# Designing a minibinder against a CBM-cenC domain-containing protein

The target is a CBM-cenC domain-containing protein from Lentisphaerota.

Target sequence: MKKYCLMAVSLILACTVSTAQQDQNLVKNNDFSANENGVPSSWKNMDAHAKIAIINQDLPEGFASGLSAELVTAANNHGQILQGISQFKPKSDFRVEGWVKSSDVMNAYIQIKLLKERKEFMRINVEGSVAGKWMLLKKDFNSEDADTVQIILRFSKKQSSIGSKSAFTGIKLVPIEKPAQQ

Starting binder: DIDDENYEDYYVDIDSASEIPSAIKEFLSNHDWDDVKKIEYYPYPNKYGDEIAHYLLFTVKKK

Folding the sequences together gives this model.
Amino acid sequence: MKKYCLMAVSLILACTVSTAQQDQNLVKNNDFSANENGVPSSWKNMDAHAKIAIINQDLPEGFASGLSAELVTAANNHGQILQGISQFKPKSDFRVEGWVKSSDVMNAYIQIKLLKERKEFMRINVEGSVAGKWMLLKKDFNSEDADTVQIILRFSKKQSSIGSKSAFTGIKLVPIEKPAQQ
Amino acid sequence: DIDDENYEDYYVDIDSASEIPSAIKEFLSNHDWDDVKKIEYYPYPNKYGDEIAHYLLFTVKKK
């Protein structure tokens, strides 16, 4: 049986943001296209048991590259690939979003950790990926007292691995301006 | 916070202190011991006290 994994059409849709919201993405290399020897720039693989690869097929429309991830041992059921962001206005509202695809045996989601002086004080999970489907996951949060926001691509086994992988692309962290209150 | 541009942090989640030896062994399968400046263990509850974060923090020399 031939698997359909066709290239997305390069149809550029102008997505109008409904407000004059700041649209600066703080995430570097958000589609993993910048890499050296299959290691995406600006992202750290925190788990020796995680196998990652740059992918250029089976991606949501508008993306030409992404990251696949798999846990290759039974000793650890979790993986994390992360980027830390420290240059932001304190106590800011953010929108995090990203395209995430789980598999039959590998759950995937986005996690935010808020750190102060290198120590975690809060975790925020952005869940809802579905096996075999690219899902745009998103959540709004406030950075509170954090001096660092960690954006974490998390993936975990649901059950015994059968070689399926989870995948990610289009990761964004965008400041949200609140209306001024004088 | 110490500005040491020659070092970077690695955060490794674990379930309890009993996992520290195996987590260090696994970390060193991909990192040189000579590059590791410090290993710290933090068993902190989160801000709301309903979840305990257990993690190792490795301070590692950049290559």

All structures and changes in binding described here come from computation, and none has been measured.

## The first strand and the loops

E8N+Y11F is a far poorer predicted binder than the starting design. In the binder's first strand, E8 forms a salt bridge with target K44, while Y11 lies against target L115 and R118 and hydrogen-bonds to the R118 backbone. The mutant, lacking both the charge and the hydroxyl, cannot be placed reliably, and neither replacement can be blamed alone.

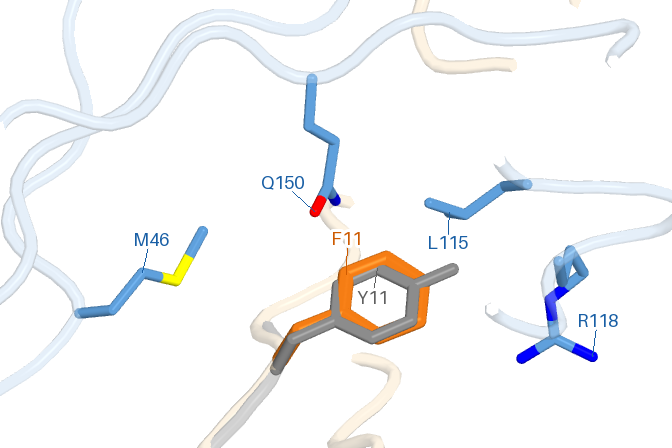
Y11F overlaid on the parent's pose near target M46, L115, R118 and Q150, with the old side chain gray, the new one orange and target residues blue. These views use one predicted model apiece and draw its polar contacts as dashes; the text counts only contacts that most of the models share.

E5K+G49E is computed to be favorable and becomes the parent. Binder position 5 makes no lasting contact in either form, but E49 reaches target N125 and hydrogen-bonds to its backbone, which glycine did not. Binder Y44 also gains contacts with target M122 and R123, and binder Y48 with target I124. The interface broadens, though the credit belongs to the pair.

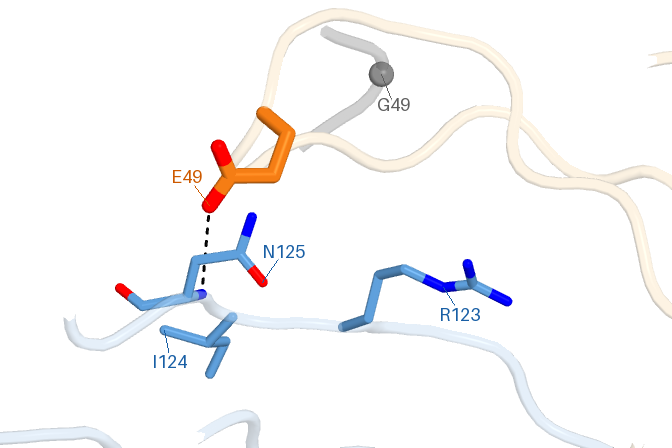
G49E near target R123, I124 and N125, with the old binder overlaid on the new pose.

D13V is much less likely to bind, by the model. Binder D13 forms salt bridges with target K113, R123 and R154, and with valine no dependable pose emerges. This basic cluster probably needs a countercharge, even with the acidic target E120 nearby.

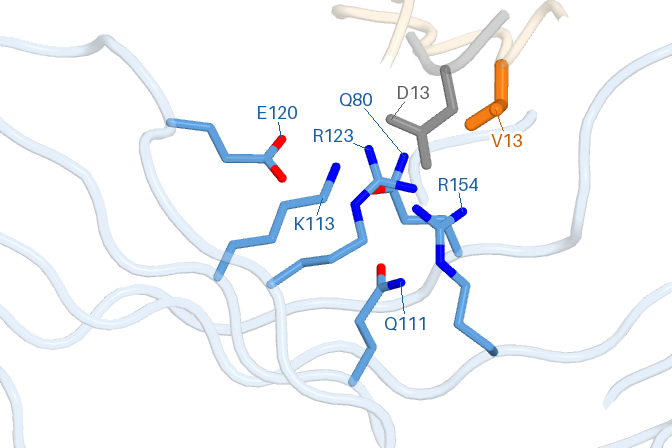
D13V among target K113, E120, R123 and R154.

## The binder's sheet and its adjoining loop

Y55H is computed to be strongly unfavorable. Binder Y55, in the third strand, rests on target E120 and hydrogen-bonds to its backbone. The shorter histidine bonds to the E120 side chain instead, and binder Y11 loses its bond to the target R118 backbone. Tyrosine's reach may help keep the sheet aligned.

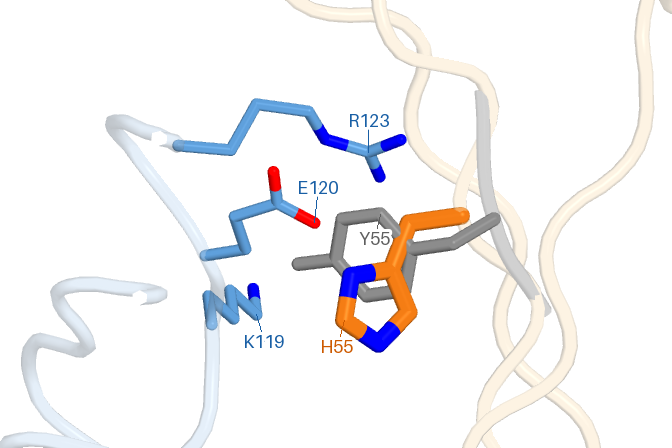
Y55H beside target K119, E120 and R123.

E8Q+V12D gives a much poorer predicted binder, with an uncertain pose. Glutamine removes the charge that pairs with target K44, and aspartate replaces a binder valine that has no lasting target contact. Aspartate suits β-strands poorly, so the fold could suffer, but the two effects cannot be separated.

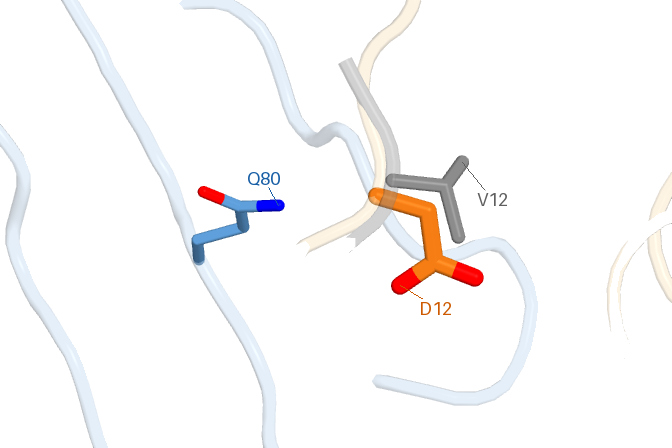
V12D overlaid on the parent's pose near target Q80.

By the model, D9E makes binding far less likely. Binder D9 forms a salt bridge with target R118 and a backbone hydrogen bond with target K44. Glutamate keeps the charge, yet the model finds no convincing arrangement, suggesting that side-chain length matters too.

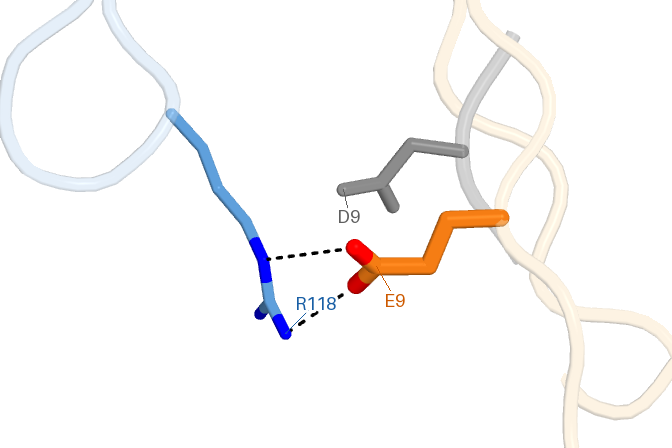
D9E next to target R118.

Y48A is a far poorer predicted binder. The binder's loop tyrosine covers target M122 and I124, whereas alanine reaches only M122. Contacts elsewhere also go, including binder Y44's hydrogen bond to target E120. A large ring probably steadies the binder on this hydrophobic patch.

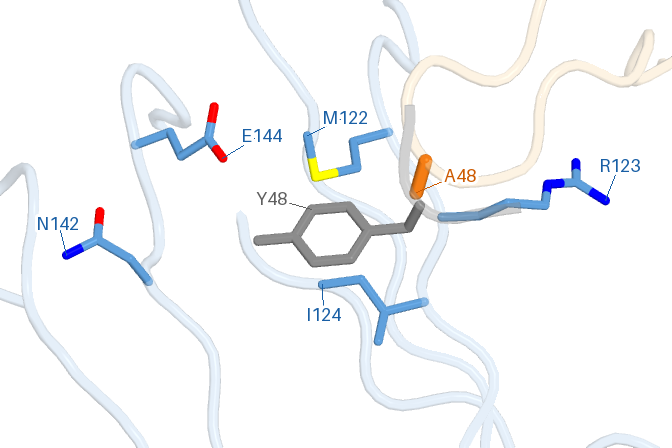
Y48A beside target M122, R123 and I124.

## The helix

N30Y is computed to be strongly favorable and is carried forward as the parent. In the binder's helix, N30 only grazes target A48, while tyrosine settles against both A48 and H49. The ring plausibly buries surface that asparagine leaves open, outweighing a lost contact between binder Y11 and target M46.

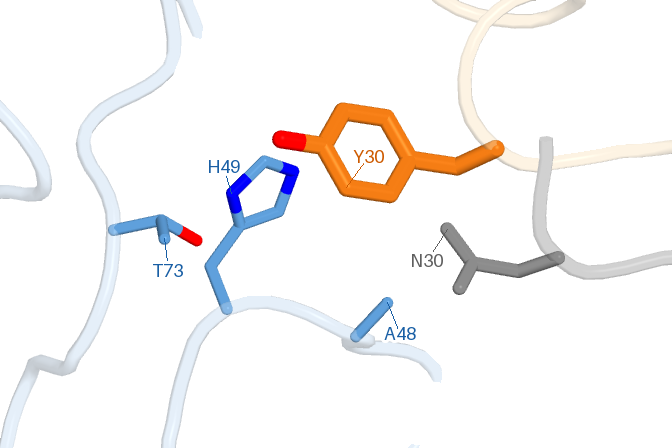
N30Y near target A48, H49 and T73.

## Around the target's R118–R123 stretch

E8T+D9N yields a far poorer predicted binder. In this parent, binder E8 only brushes target K44, and threonine has no lasting contact. N9 cannot keep D9's salt bridge to target R118, and binder T59 loses its hydrogen bond to that arginine. Loosening around R118 is a plausible cause, although D9N is not tested alone.

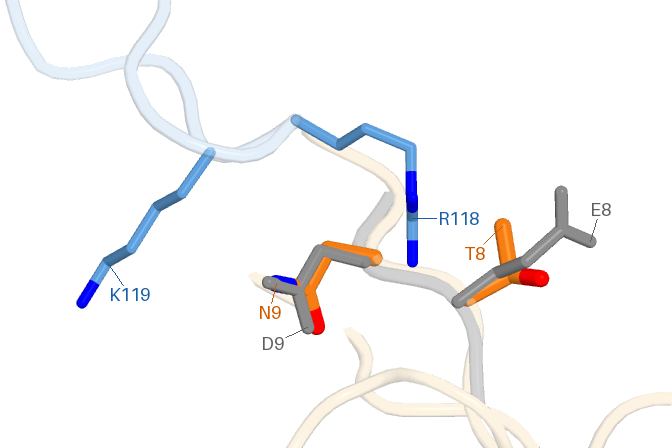
E8T+D9N near target R118 and K119, with the old binder overlaid on the new pose.

With Y44W, the model rates binding as much less likely. Binder Y44, in the second strand, lies across target E120, F121 and M122, and hydrogen-bonds to E120 and to the side chain and backbone of R123. Tryptophan retains only the F121 contact, so aromatic bulk apparently cannot replace tyrosine's shape and hydroxyl.

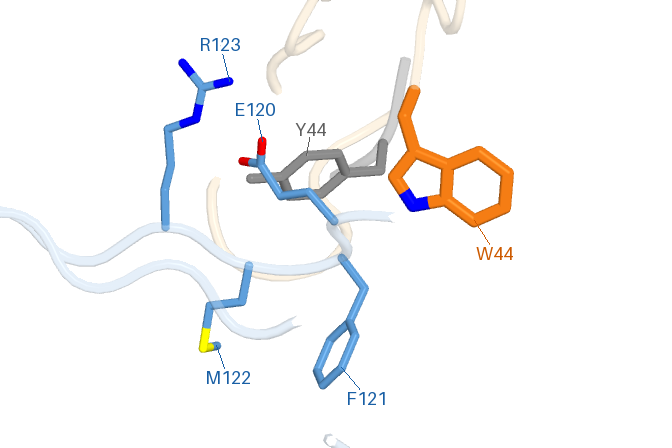
Y44W against target E120, F121, M122 and R123.

E26Q+N46S is computed to be highly unfavorable. Binder residue 26 trades contact with target N76 for a hydrogen bond to target H49. Binder N46 lies against target R123 and bonds to its backbone, while the shorter serine scarcely reaches it. That loss may outweigh the new bond, but either replacement could be responsible.

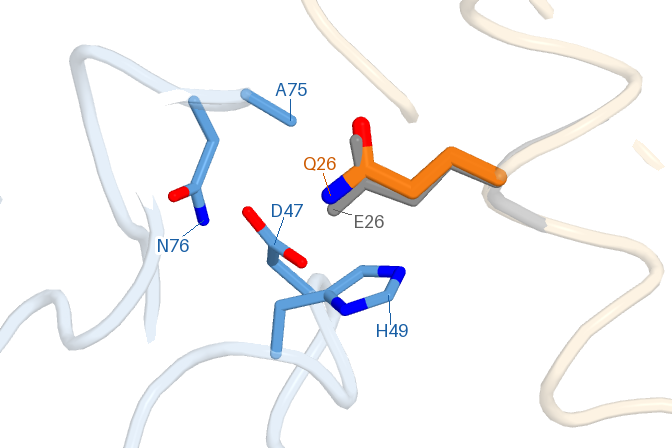
E26Q near target H49, A75 and N76, with the old binder overlaid on the new pose.

Y10L+Y44A is also a much poorer predicted binder. Binder L10 keeps the contact with target M46 and adds target K44, but A44 leaves only a faint touch on target E120. Binder N46 and Y48 lose contacts too, despite gains around target R118. Given Y44W, the missing Y44 is the likelier cause, though it is not isolated here.

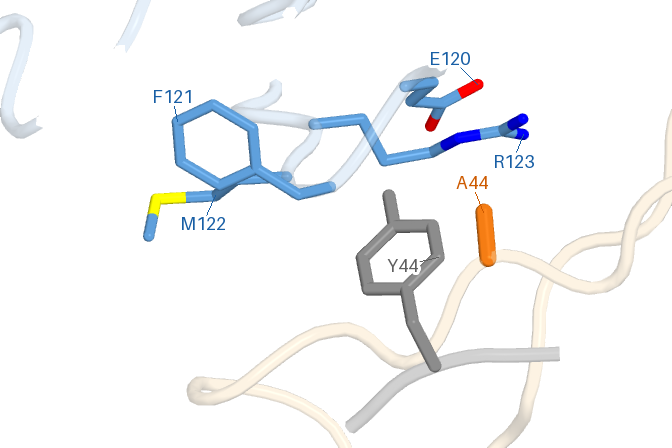
Y44A facing target E120, F121, M122 and R123.

## The first strand near target K44 and M46

Y10M leaves predicted binding about the same, so the parent is kept. Methionine lies against target M46 just as the binder's tyrosine does, with some contacts shifting elsewhere. This position seems to need nonpolar surface more than a ring.

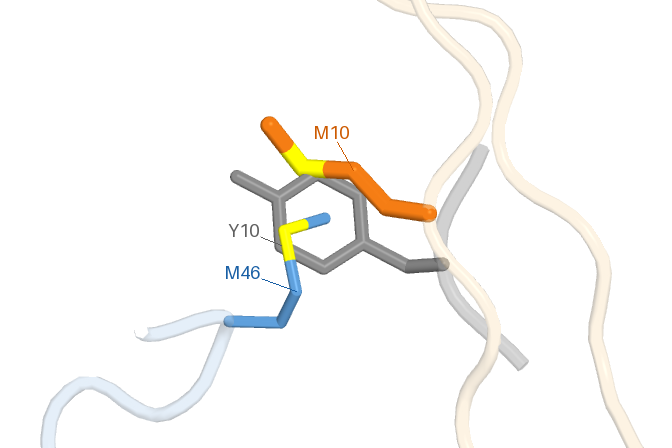
Y10M beside target M46.

E8R is computed to be roughly neutral and is not kept. Binder E8's marginal contact with target K44 gives way to arginine resting on target M46. Since charge reversal is tolerated, an acid here appears dispensable in this parent, which cautions against blaming position 8 for the earlier paired losses.

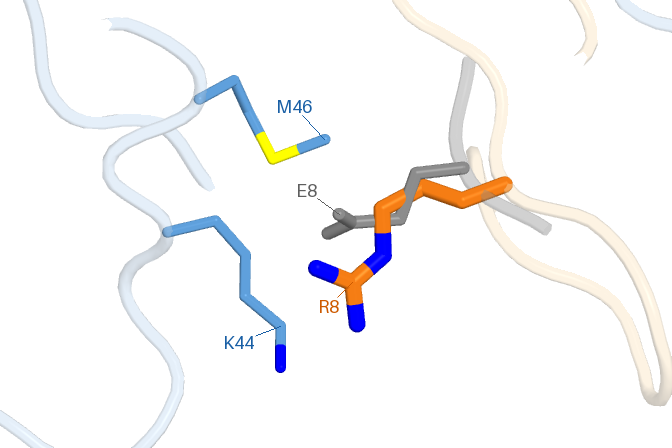
E8R near target K44 and M46.

## The third strand

E49K+Y55F is far less likely to bind, by the model. Binder E49 now only skims target N125, and lysine makes no lasting contact. F55 touches target K119 and E120 but lacks the hydroxyl to bond to the E120 backbone, and binder Y44 loses its bond to the target R123 backbone. Y55H loses the same E120 bond, which points toward position 55 without clearing E49K.

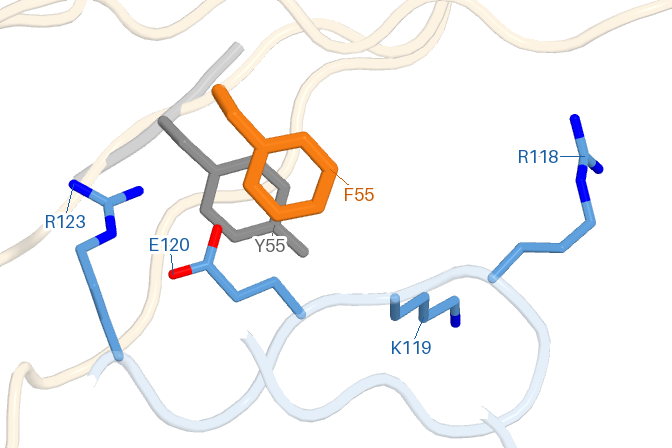
Y55F near target R118, K119, E120 and R123.

L57V is computed to be very unfavorable, leaving no trustworthy pose. Binder L57 makes only glancing contact with target R118, so the contacts do not explain a loss this large.

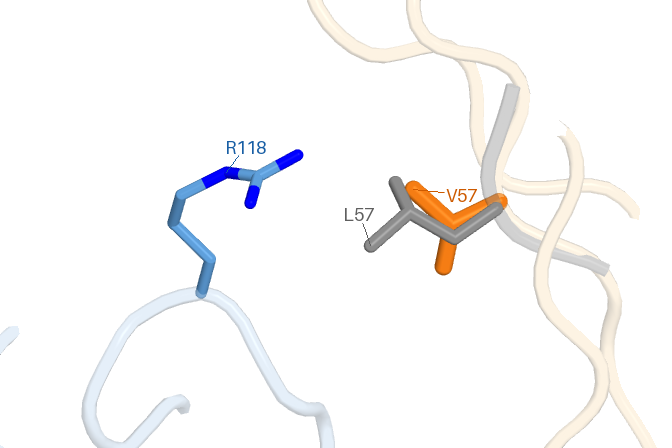
L57V overlaid on the parent's pose near target R118.

## The complete interface

The best design carries E5K+N30Y+G49E. It is a far better predicted binder than the starting design, and its interface is modelled with confidence.

Final binder: DIDDKNYEDYYVDIDSASEIPSAIKEFLSYHDWDDVKKIEYYPYPNKYEDEIAHYLLFTVKKK

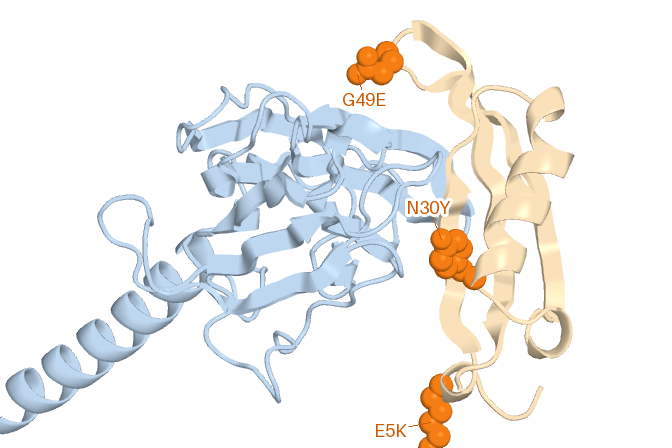
The whole final complex, with the target pale blue, the binder pale orange and side chains that differ from the start as orange spheres.

The predictions favor a binder that follows the target from R118 to I124, with short acids facing the basic residues: D9 at target R118, and D13 at target K113, R123 and R154. They favor tyrosine at binder positions 44 and 55, where it combines surface contact with hydrogen bonds to the target backbone. Large rings are also preferred at binder position 48, over target M122 and I124, and position 30, against target A48 and H49. Binder Y11 and N46 make further bonds to the target backbone and look worth keeping, though both are changed only in pairs.

Binder position 8 accepts arginine and position 10 accepts methionine. The predictions argue against removing the charge at 13, shrinking the ring at 48, and making seemingly conservative replacements such as D9E, Y44W, Y55H and L57V.